Fitting an antibody to a bacterial DUF2513 protein

A site that mixes charged side chains, exposed backbone and hydrophobic groups poses an awkward chemical problem. A binder has to cover the greasy parts while compensating any polar groups that it takes away from water. The target here, a bacterial DUF2513 domain-containing protein, presented such a mixture across several loops and neighbouring helices, and the binder was an antibody Fv.

Target sequence: MKRDMDLIRAMVIALENSHLNGLPDVDKAEFNYHAQLLIEAGLAEGALAPAQRGIPTAALLWRLTWLGHDFADAIRNDTIWNSAKEKVIKPSASWTFGVLLDFLKLEIRRHIPGLE

Starting antibody: VH: EVQLVESGGGLVQPGGSLRLSCAASGFTISDDDMNWVRQAPGKGLEWVGEIGDMLEGGTTHYAESVKGRFTISRDDSKNSLYLQMNSLKTEDTAVYYCARDPDSYSYGTDDELAKAPWGQGTTVTVSS VL: DIVMTQTPLSLSVTPGQPASISCKSSQSLRSWSGINYLNWVLQKPGQSPQRLIYEATNRDSGVPDRFSGSGSGTDFTLKISRVEAEDVGVYYCMQYKIDWTFGQGTKLEIK

The two are predicted to dock like this:
């Protein structure tokens, strides 16, 4: 299934406030696939039912990990998220979650409150 | 310069094995989902299977008609995709294509990297 | 499995006339962020397939502007505003949201 990084962002933000087994207007297969990605990337803790065709048949996310909270803090700002899409995701075919996270941490430092 | 070149096709008996290769250039093969597609003589296009990109750990999925008999793998050092075909049947006779699935988030504004050319294909004939 | 249904399965078109091909999916091809994972692929006689349209509406580089894709969700259309002799071949819609699934193909012929 195609990875949707804007959905990854939405799921991480939603998981800060509650357990997730779905999102409004998100296809169940799409939710379950992205939940698997969050768990595999170490951003979330949860449970996956056995996969069919590489897509879990059910998923429940309990909470963010420490790394998941760092990711959430970084991506909550639209300017930082759009910068990550333009500077890391779009121009690079070989980015990783590690590279993306390092970029996001640097962008947080550059966007200190009260600076423009 | 995004290109895919398939090779390794040939004539094989039922129950035999064959390995197809797909050499990629102009992009890093592990950055995208990669697919095998086949076309039987006089028929339409049929998806065979997929290997996921490096972010997804290179997981593989197969069409039911080939599951358990075919294996997709990737060699990043050679920028190449492989299709290992075992227990071949006469219905596996086809032209085999490899095809990339570019990530629209990564390539949507770069016309060259957003290209998804098909190779020339390689012919597999399974006949007794 | 996502089932892809093309109509018509064949077209015979006078040069210079428009053509339209419909493609329906058994479930939505739209992602949460609004991307439609639908390609249009042309296979000319004796040639390998070539992608014409990606993400339902975007023309590939080098594809003439007489080709246009439209639609969203489950209903998609490929239009050729003025058919030319070089447009002969078999047109496939394909989804790439969950694995890949092709439509049956539409054979375009010049009359």
């Amino acid at each position: 299934m195609k990875r949707d990084m804007d959905l990854i962002r939405a799921m991480v933000i939603a998981l800060e406030n509650s357990h997730l087994n779905g999102l409004p207007d998100v296809d169940k297969a799409e939710f379950n696939y992205h939940a698997q990605l969050l768990i595999e990337a170490g951003l979330a803790e949860g449970a996956l039912a056995p996969a069919q065709r590489g897509i879990p048949t059910a998923a429940l996310l309990w909470r963010l990990t420490w790394l998941g909270h760092d990711f959430a803090d970084a991506i909550r700002n639209d300017t930082i998220w759009n910068s990550a899409k333009e500077k890391v995701i779009k121009p690079s075919a070989s980015w990783t979650f590690g590279v993306l996270l390092d970029f996001l941490k640097l962008e947080i430092r550059r966007h200190i409150p009260g600076l423009e | 310069e995004v290109q895919l070149v398939e090779s390794g096709g040939g004539l094989v008996q039922p129950g035999g094995s064959l390995r197809l290769s797909c050499a990629a250039s102009g992009f890093t093969i592990s950055d995208d989902d990669m697919n095998w597609v086949r076309q039987a003589p006089g028929k339409g296009l049929e998806w065979v299977g997929e290997i996921g990109d490096m972010l997804e750990g290179g997981t593989t999925h197969y069409a039911e008609s080939v599951k358990g008999r075919f294996t997709i793998s990737r060699d990043d050092s050679k920028n190449s995709l492989y299709l290992q075909m075992n227990s071949l049947k006469t219905e596996d006779t086809a032209v085999y294509y490899c095809a990339r699935d570019p990530d629209s988030y990564s390539y949507g504004t770069d016309d060259e990297l957003a290209k998804a050319p098909w190779g020339q294909g390689t012919t597999v004939t399974v006949s007794s | 499995d996502i089932v892809m249904t093309q109509t018509p399965l064949s077209l015979s078109v006078t040069p210079g006339q428009p053509a339209s091909i419909s493609c329906k999916s058994s479930q939505s091809l739209r992602s949460w962020s609004g991307i439609n994972y639908l390609n249009w692929v042309l296979q000319k006689p004796g040639q390998s397939p070539q992608r014409l349209i990606y993400e339902a509406t975007n023309r590939d580089s080098g594809v003439p502007d007489r080709f246009s894709g439209s639609g969203s969700g489950t209903d998609f259309t490929l239009k050729i505003s003025r058919v030319e002799a070089e447009d002969v071949g078999v047109y496939y819609c394909m989804q790439y949201k969950i694995d890949w699934t092709f439509g049956q193909g539409t054979k375009l012929e010049i009359k």

The structures and all effects on binding were computed by a predictive model, not measured. H: and L: mark the antibody's heavy and light chains, each numbered sequentially, and residues without a prefix belong to the target. Each candidate was built from, and compared with, the working design, meaning the best one up to that point.

H:Leu55Asp, in CDR-H2, made predicted binding weaker. The leucine had rested against target Arg3, Trp95 and Phe97, whereas the aspartate variant could not be placed on the target with confidence. A carboxylate was probably a poor neighbour for those aromatic rings, even with an arginine nearby. The leucine stayed.

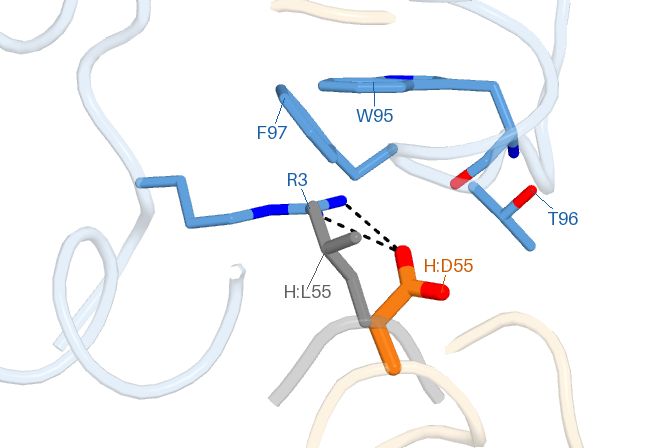
H:Leu55Asp beside target Arg3, Trp95 and Phe97, with the old side chain gray, the new one orange and target residues blue. Each close-up shows one of several predicted models, with close polar atoms joined by dashes; the discussion ignores those that don't recur across predictions.

With H:Tyr107Glu, in CDR-H3, computed binding went down. The tyrosine had only grazed target Lys90 and Ala93, and the glutamate variant gave no reliable binding arrangement. Such light contacts did not explain the loss, and the starting antibody remained the working design.

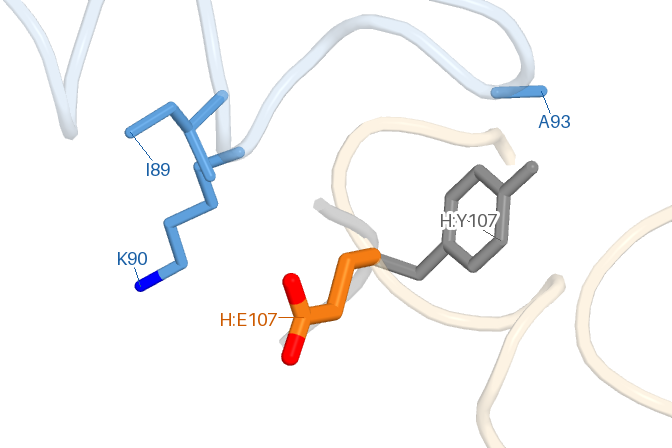
H:Tyr107Glu with target Ile89, Lys90 and Ala93.

H:Gly52Lys, in CDR-H2, made the modelled interaction far stronger. Glycine had made no consistent contact, and lysine just reached target Met1 and Tyr33. A long side chain ending in an amine may have bridged a gap to polar groups there, although the contacts seemed too faint to account for so large a gain. This candidate became the working design.

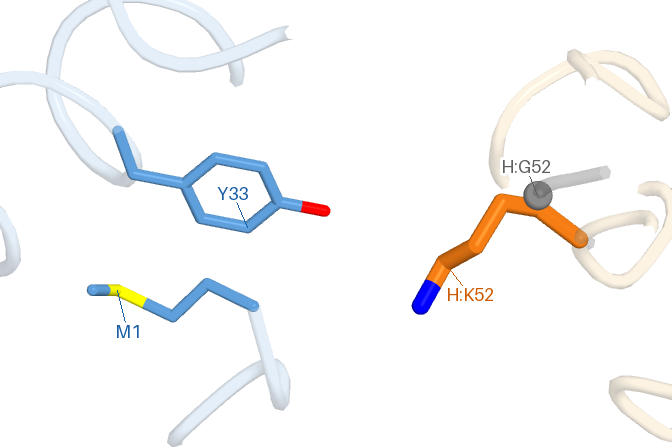
H:Gly52Lys with target Met1 and Tyr33.

Predicted affinity was higher with H:Ser106Arg, in CDR-H3. Serine had lacked a regular partner, while arginine formed a hydrogen bond to the backbone of target Pro91, plausibly because it could donate one at much longer range. Elsewhere, H:Asp31 gained a hydrogen bond to the Ala93 backbone and H:Met54 settled against Ser94, while the backbones of L:Ser33 and L:Lys97 lost their bonds to Asp4 and Lys2, respectively. The arginine was carried forward.

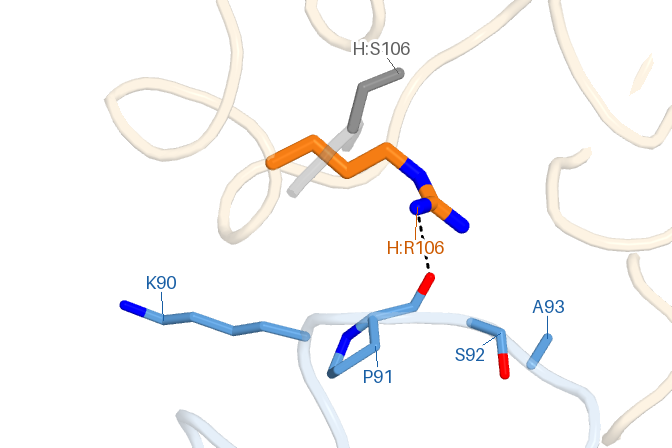
H:Ser106Arg near target Lys90, Pro91 and Ser92, with the old binder laid onto the new pose.

The paired substitution H:Asp33Tyr/H:Met54Lys strengthened predicted binding. In CDR-H1, the aspartate had made no lasting contact, but tyrosine lay against target Lys2 and hydrogen-bonded to the Arg3 backbone. In CDR-H2, lysine touched Ser94 as methionine had, and neighbouring H:Leu55 gained packing with Ala93. The two substitutions arrived together, so neither could take sole credit. Both joined the working design, in which H:Lys52 hydrogen-bonded to target Tyr33 and the Met1 backbone.

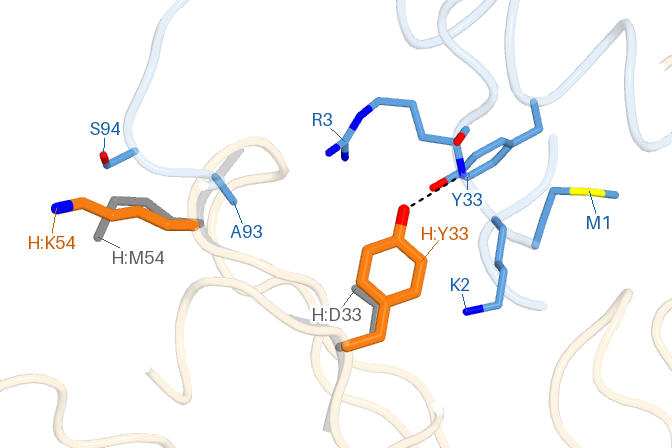
H:Asp33Tyr/H:Met54Lys with target Lys2, Arg3, Ala93 and Ser94.

H:Tyr33Ala sent computed binding sharply down. Alanine kept neither the packing against target Lys2 nor the bond to the Arg3 backbone, presumably because a methyl group could not reach them. H:Leu55 also lost its hold on Ala93, although H:Lys54 gained a hydrogen bond to Ser94. The tyrosine was retained.

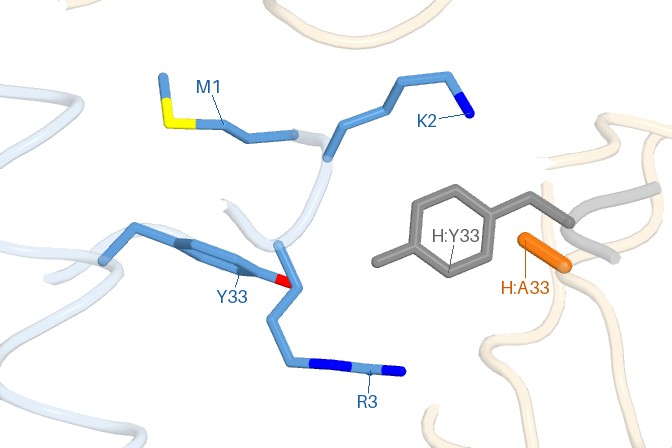
H:Tyr33Ala with target Met1, Lys2, Arg3 and Tyr33.

With H:Tyr33Leu, predicted affinity was lower than that of the working design. Leucine offered more bulk than alanine, yet it too made no persistent contact in place of those with target Lys2 and Arg3. Hydrophobicity alone apparently could not replace a flat ring tipped with a hydroxyl, and the candidate was dropped.

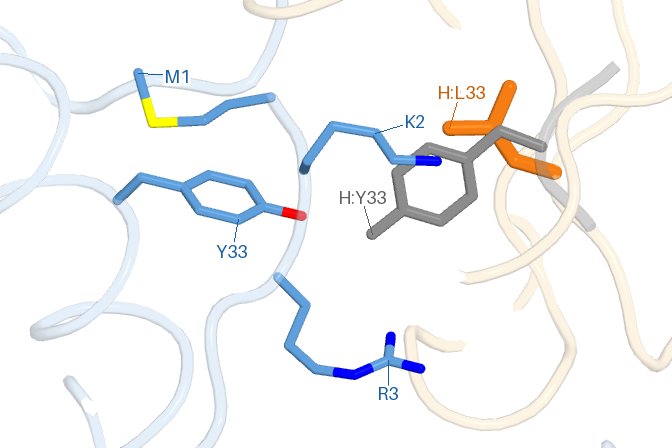
H:Tyr33Leu with target Met1, Lys2, Arg3 and Tyr33.

In CDR-L1, L:Trp32Phe left predicted binding about the same. Phenylalanine covered the same patch of target Asp6, Leu7, Ala10 and Val26, and its backbone kept the hydrogen bond to Glu30. The smaller ring seemed sufficient for this partly hydrophobic surface, but with no clear gain the working design kept tryptophan.

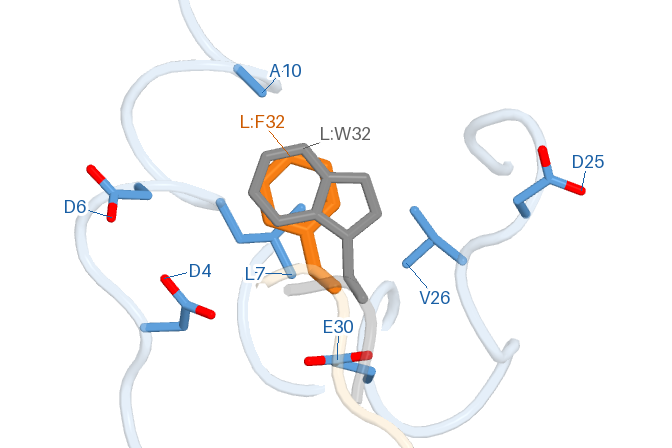
L:Trp32Phe with target Asp6, Leu7, Ala10, Val26 and Glu30.

The modelled interaction was essentially unchanged by H:Thr109Glu, in CDR-H3. Neither residue engaged the target consistently, so the added charge probably had little to attract or repel across the interface. Threonine stayed.

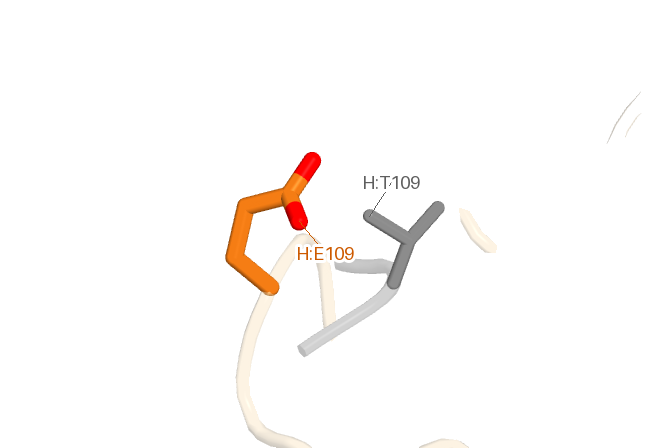
H:Thr109Glu, with no target residue close enough to be drawn.

H:Tyr33Trp made predicted binding much weaker. Tryptophan packed against target Met1 and Lys2 but lacked tyrosine's bond to the Arg3 backbone. H:Lys52 lost its bond to Met1 and H:Leu55 its contacts with Ala93, which H:Asp31 and H:Arg106 now leaned against. Taken with alanine and leucine, this suggested that the site favored tyrosine's particular shape and hydroxyl over bulk or aromaticity as such. The substitution was not kept.

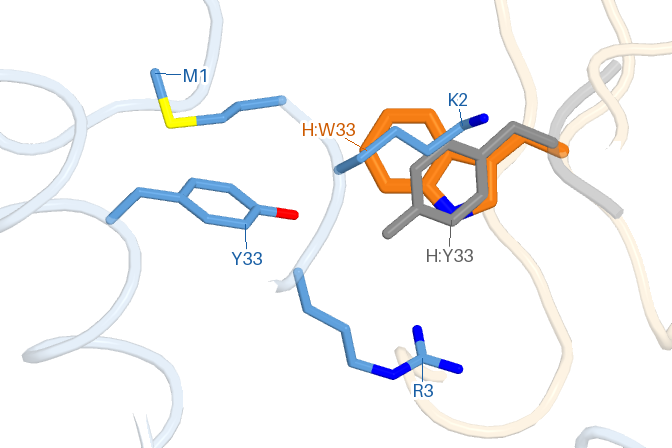
H:Tyr33Trp with target Met1, Lys2, Arg3 and Tyr33.

For L:Asp99Tyr, in CDR-L3, predicted affinity was far lower. Aspartate had formed a salt bridge with target Arg53. Tyrosine still lay against that arginine and bonded to its backbone, but could not pair with its charge, which was the likeliest cause of the drop. L:Ile98 also parted from Ile55 and H:Leu55 from Ala93, though L:Lys97 regained its backbone bond to Lys2. The aspartate remained.

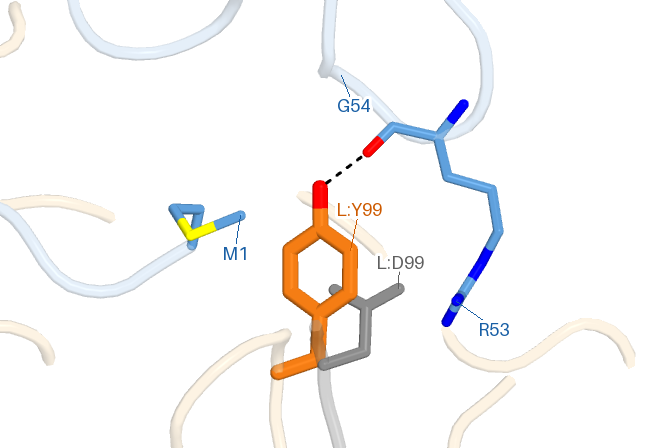
L:Asp99Tyr with target Met1, Arg53 and Gly54.

Computed binding went down with L:Ser31Asn, in CDR-L1. Serine had only brushed target Glu30, whereas asparagine hydrogen-bonded to Asp4, and its neighbours gained bonds to Pro24 and Asp4. Across the interface, however, H:Asp31 lost its packing with Ser92, and both it and H:Leu55 lost hydrogen bonds to the Ala93 backbone. The local gains may have come at the expense of the heavy chain's fit, and serine was kept.

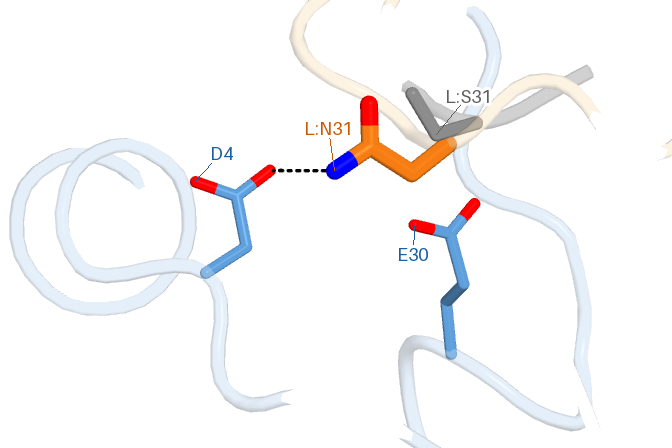
L:Ser31Asn with target Asp4 and Glu30.

H:Lys54Tyr weakened the modelled interaction. Tyrosine preserved lysine's contact with target Ser94 and added packing against Trp95 and a bond to its backbone. H:Asp103 gained a salt bridge to Arg3, and H:Tyr105 bonded to Asp4 and Asp6. Yet H:Asp31 lost its contacts with Ser92 and Ala93, and H:Asp53 came away from Ala93. The new contacts apparently did not compensate for loosening that loop, so lysine stayed.

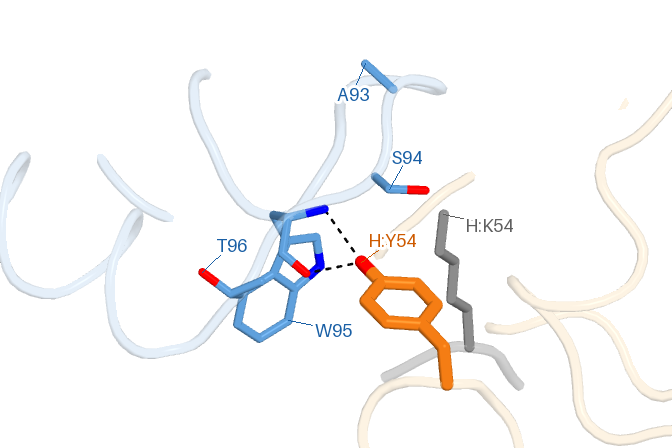
H:Lys54Tyr with target Ala93, Ser94, Trp95 and Thr96.

Predicted binding was weaker with H:Arg106Glu. In the working design, arginine lay along target Lys90 and Ser92 and hydrogen-bonded to the Lys90 backbone. Glutamate scarcely reached Lys90, and the bonds from H:Asp31 and H:Leu55 to Ala93 disappeared. An acid might look like a natural partner for lysine, but this position seemed to favor a long hydrogen-bond donor, which neither glutamate nor the original serine supplied. Arginine was retained.

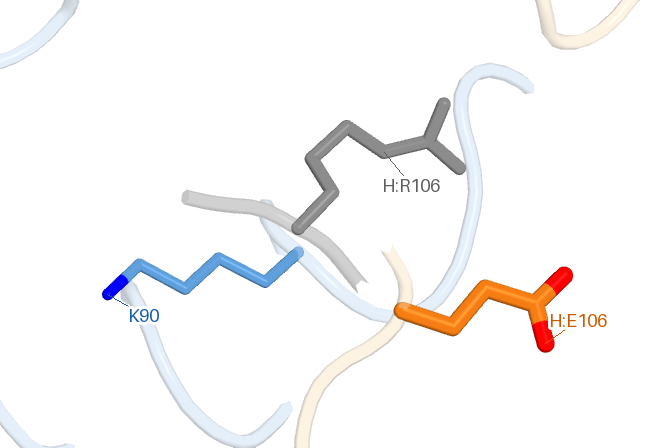
H:Arg106Glu near target Lys90, with the old binder laid onto the new pose.

H:Leu55Phe/H:Asp103Ile lowered predicted affinity. Phenylalanine kept contact with target Arg3 and Trp95 and reached Phe97, but gave up leucine's packing and backbone bond with Ala93. In CDR-H3, isoleucine pressed against Lys2 and Arg3, which aspartate had only skimmed, while H:Arg106 gained a salt bridge to Asp4 and H:Tyr107 engaged Met5. H:Asp31 and H:Asp53 lost their contacts around Ala93, which may again have been costly, though the loss could not be assigned to either substitution. Neither was carried forward.

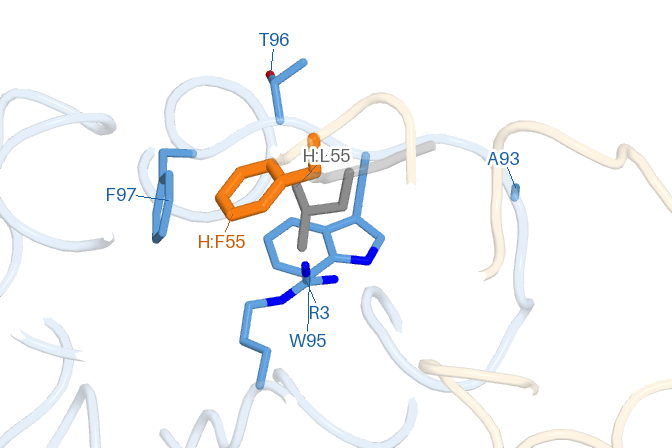
H:Leu55Phe with target Arg3, Ala93, Trp95 and Phe97.

The best design overall was H:Asp33Tyr/H:Gly52Lys/H:Met54Lys/H:Ser106Arg, with a confidently modelled interface and far stronger predicted binding than the start.

Final antibody: VH: EVQLVESGGGLVQPGGSLRLSCAASGFTISDDYMNWVRQAPGKGLEWVGEIKDKLEGGTTHYAESVKGRFTISRDDSKNSLYLQMNSLKTEDTAVYYCARDPDSYRYGTDDELAKAPWGQGTTVTVSS VL: DIVMTQTPLSLSVTPGQPASISCKSSQSLRSWSGINYLNWVLQKPGQSPQRLIYEATNRDSGVPDRFSGSGSGTDFTLKISRVEAEDVGVYYCMQYKIDWTFGQGTKLEIK

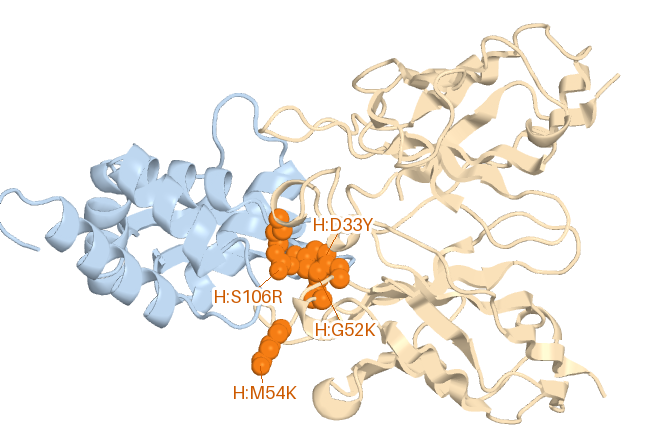
The whole final complex, with the target pale blue, the binder pale orange and side chains that differ from the start as orange spheres.

The predictions favored a binder that held both the target's N-terminus and its loop from Lys90 to Trp95, often through the target's backbone. At the N-terminus, that meant the ring and hydroxyl of H:Tyr33 and the long amine-tipped chain of H:Lys52, with the acids H:Asp53 and H:Glu56 pairing with Arg3. At the loop, it meant a long donor at H:Arg106, a hydrophobic side chain at H:Leu55, and H:Lys54 in preference to tyrosine. On the light chain, the predictions favored the negative charge of L:Asp99 opposite Arg53 and the small L:Ser31, while L:Trp32 could give way to phenylalanine.

The changes to avoid, by these predictions, were acids in place of H:Leu55, H:Arg106 or H:Tyr107, nonpolar or larger replacements for H:Tyr33, and loss of the L:Asp99 salt bridge. Extra contacts were no guarantee of improvement: candidates that gained them while losing hydrogen bonds to the backbone of target Ala93 repeatedly had weaker predicted binding.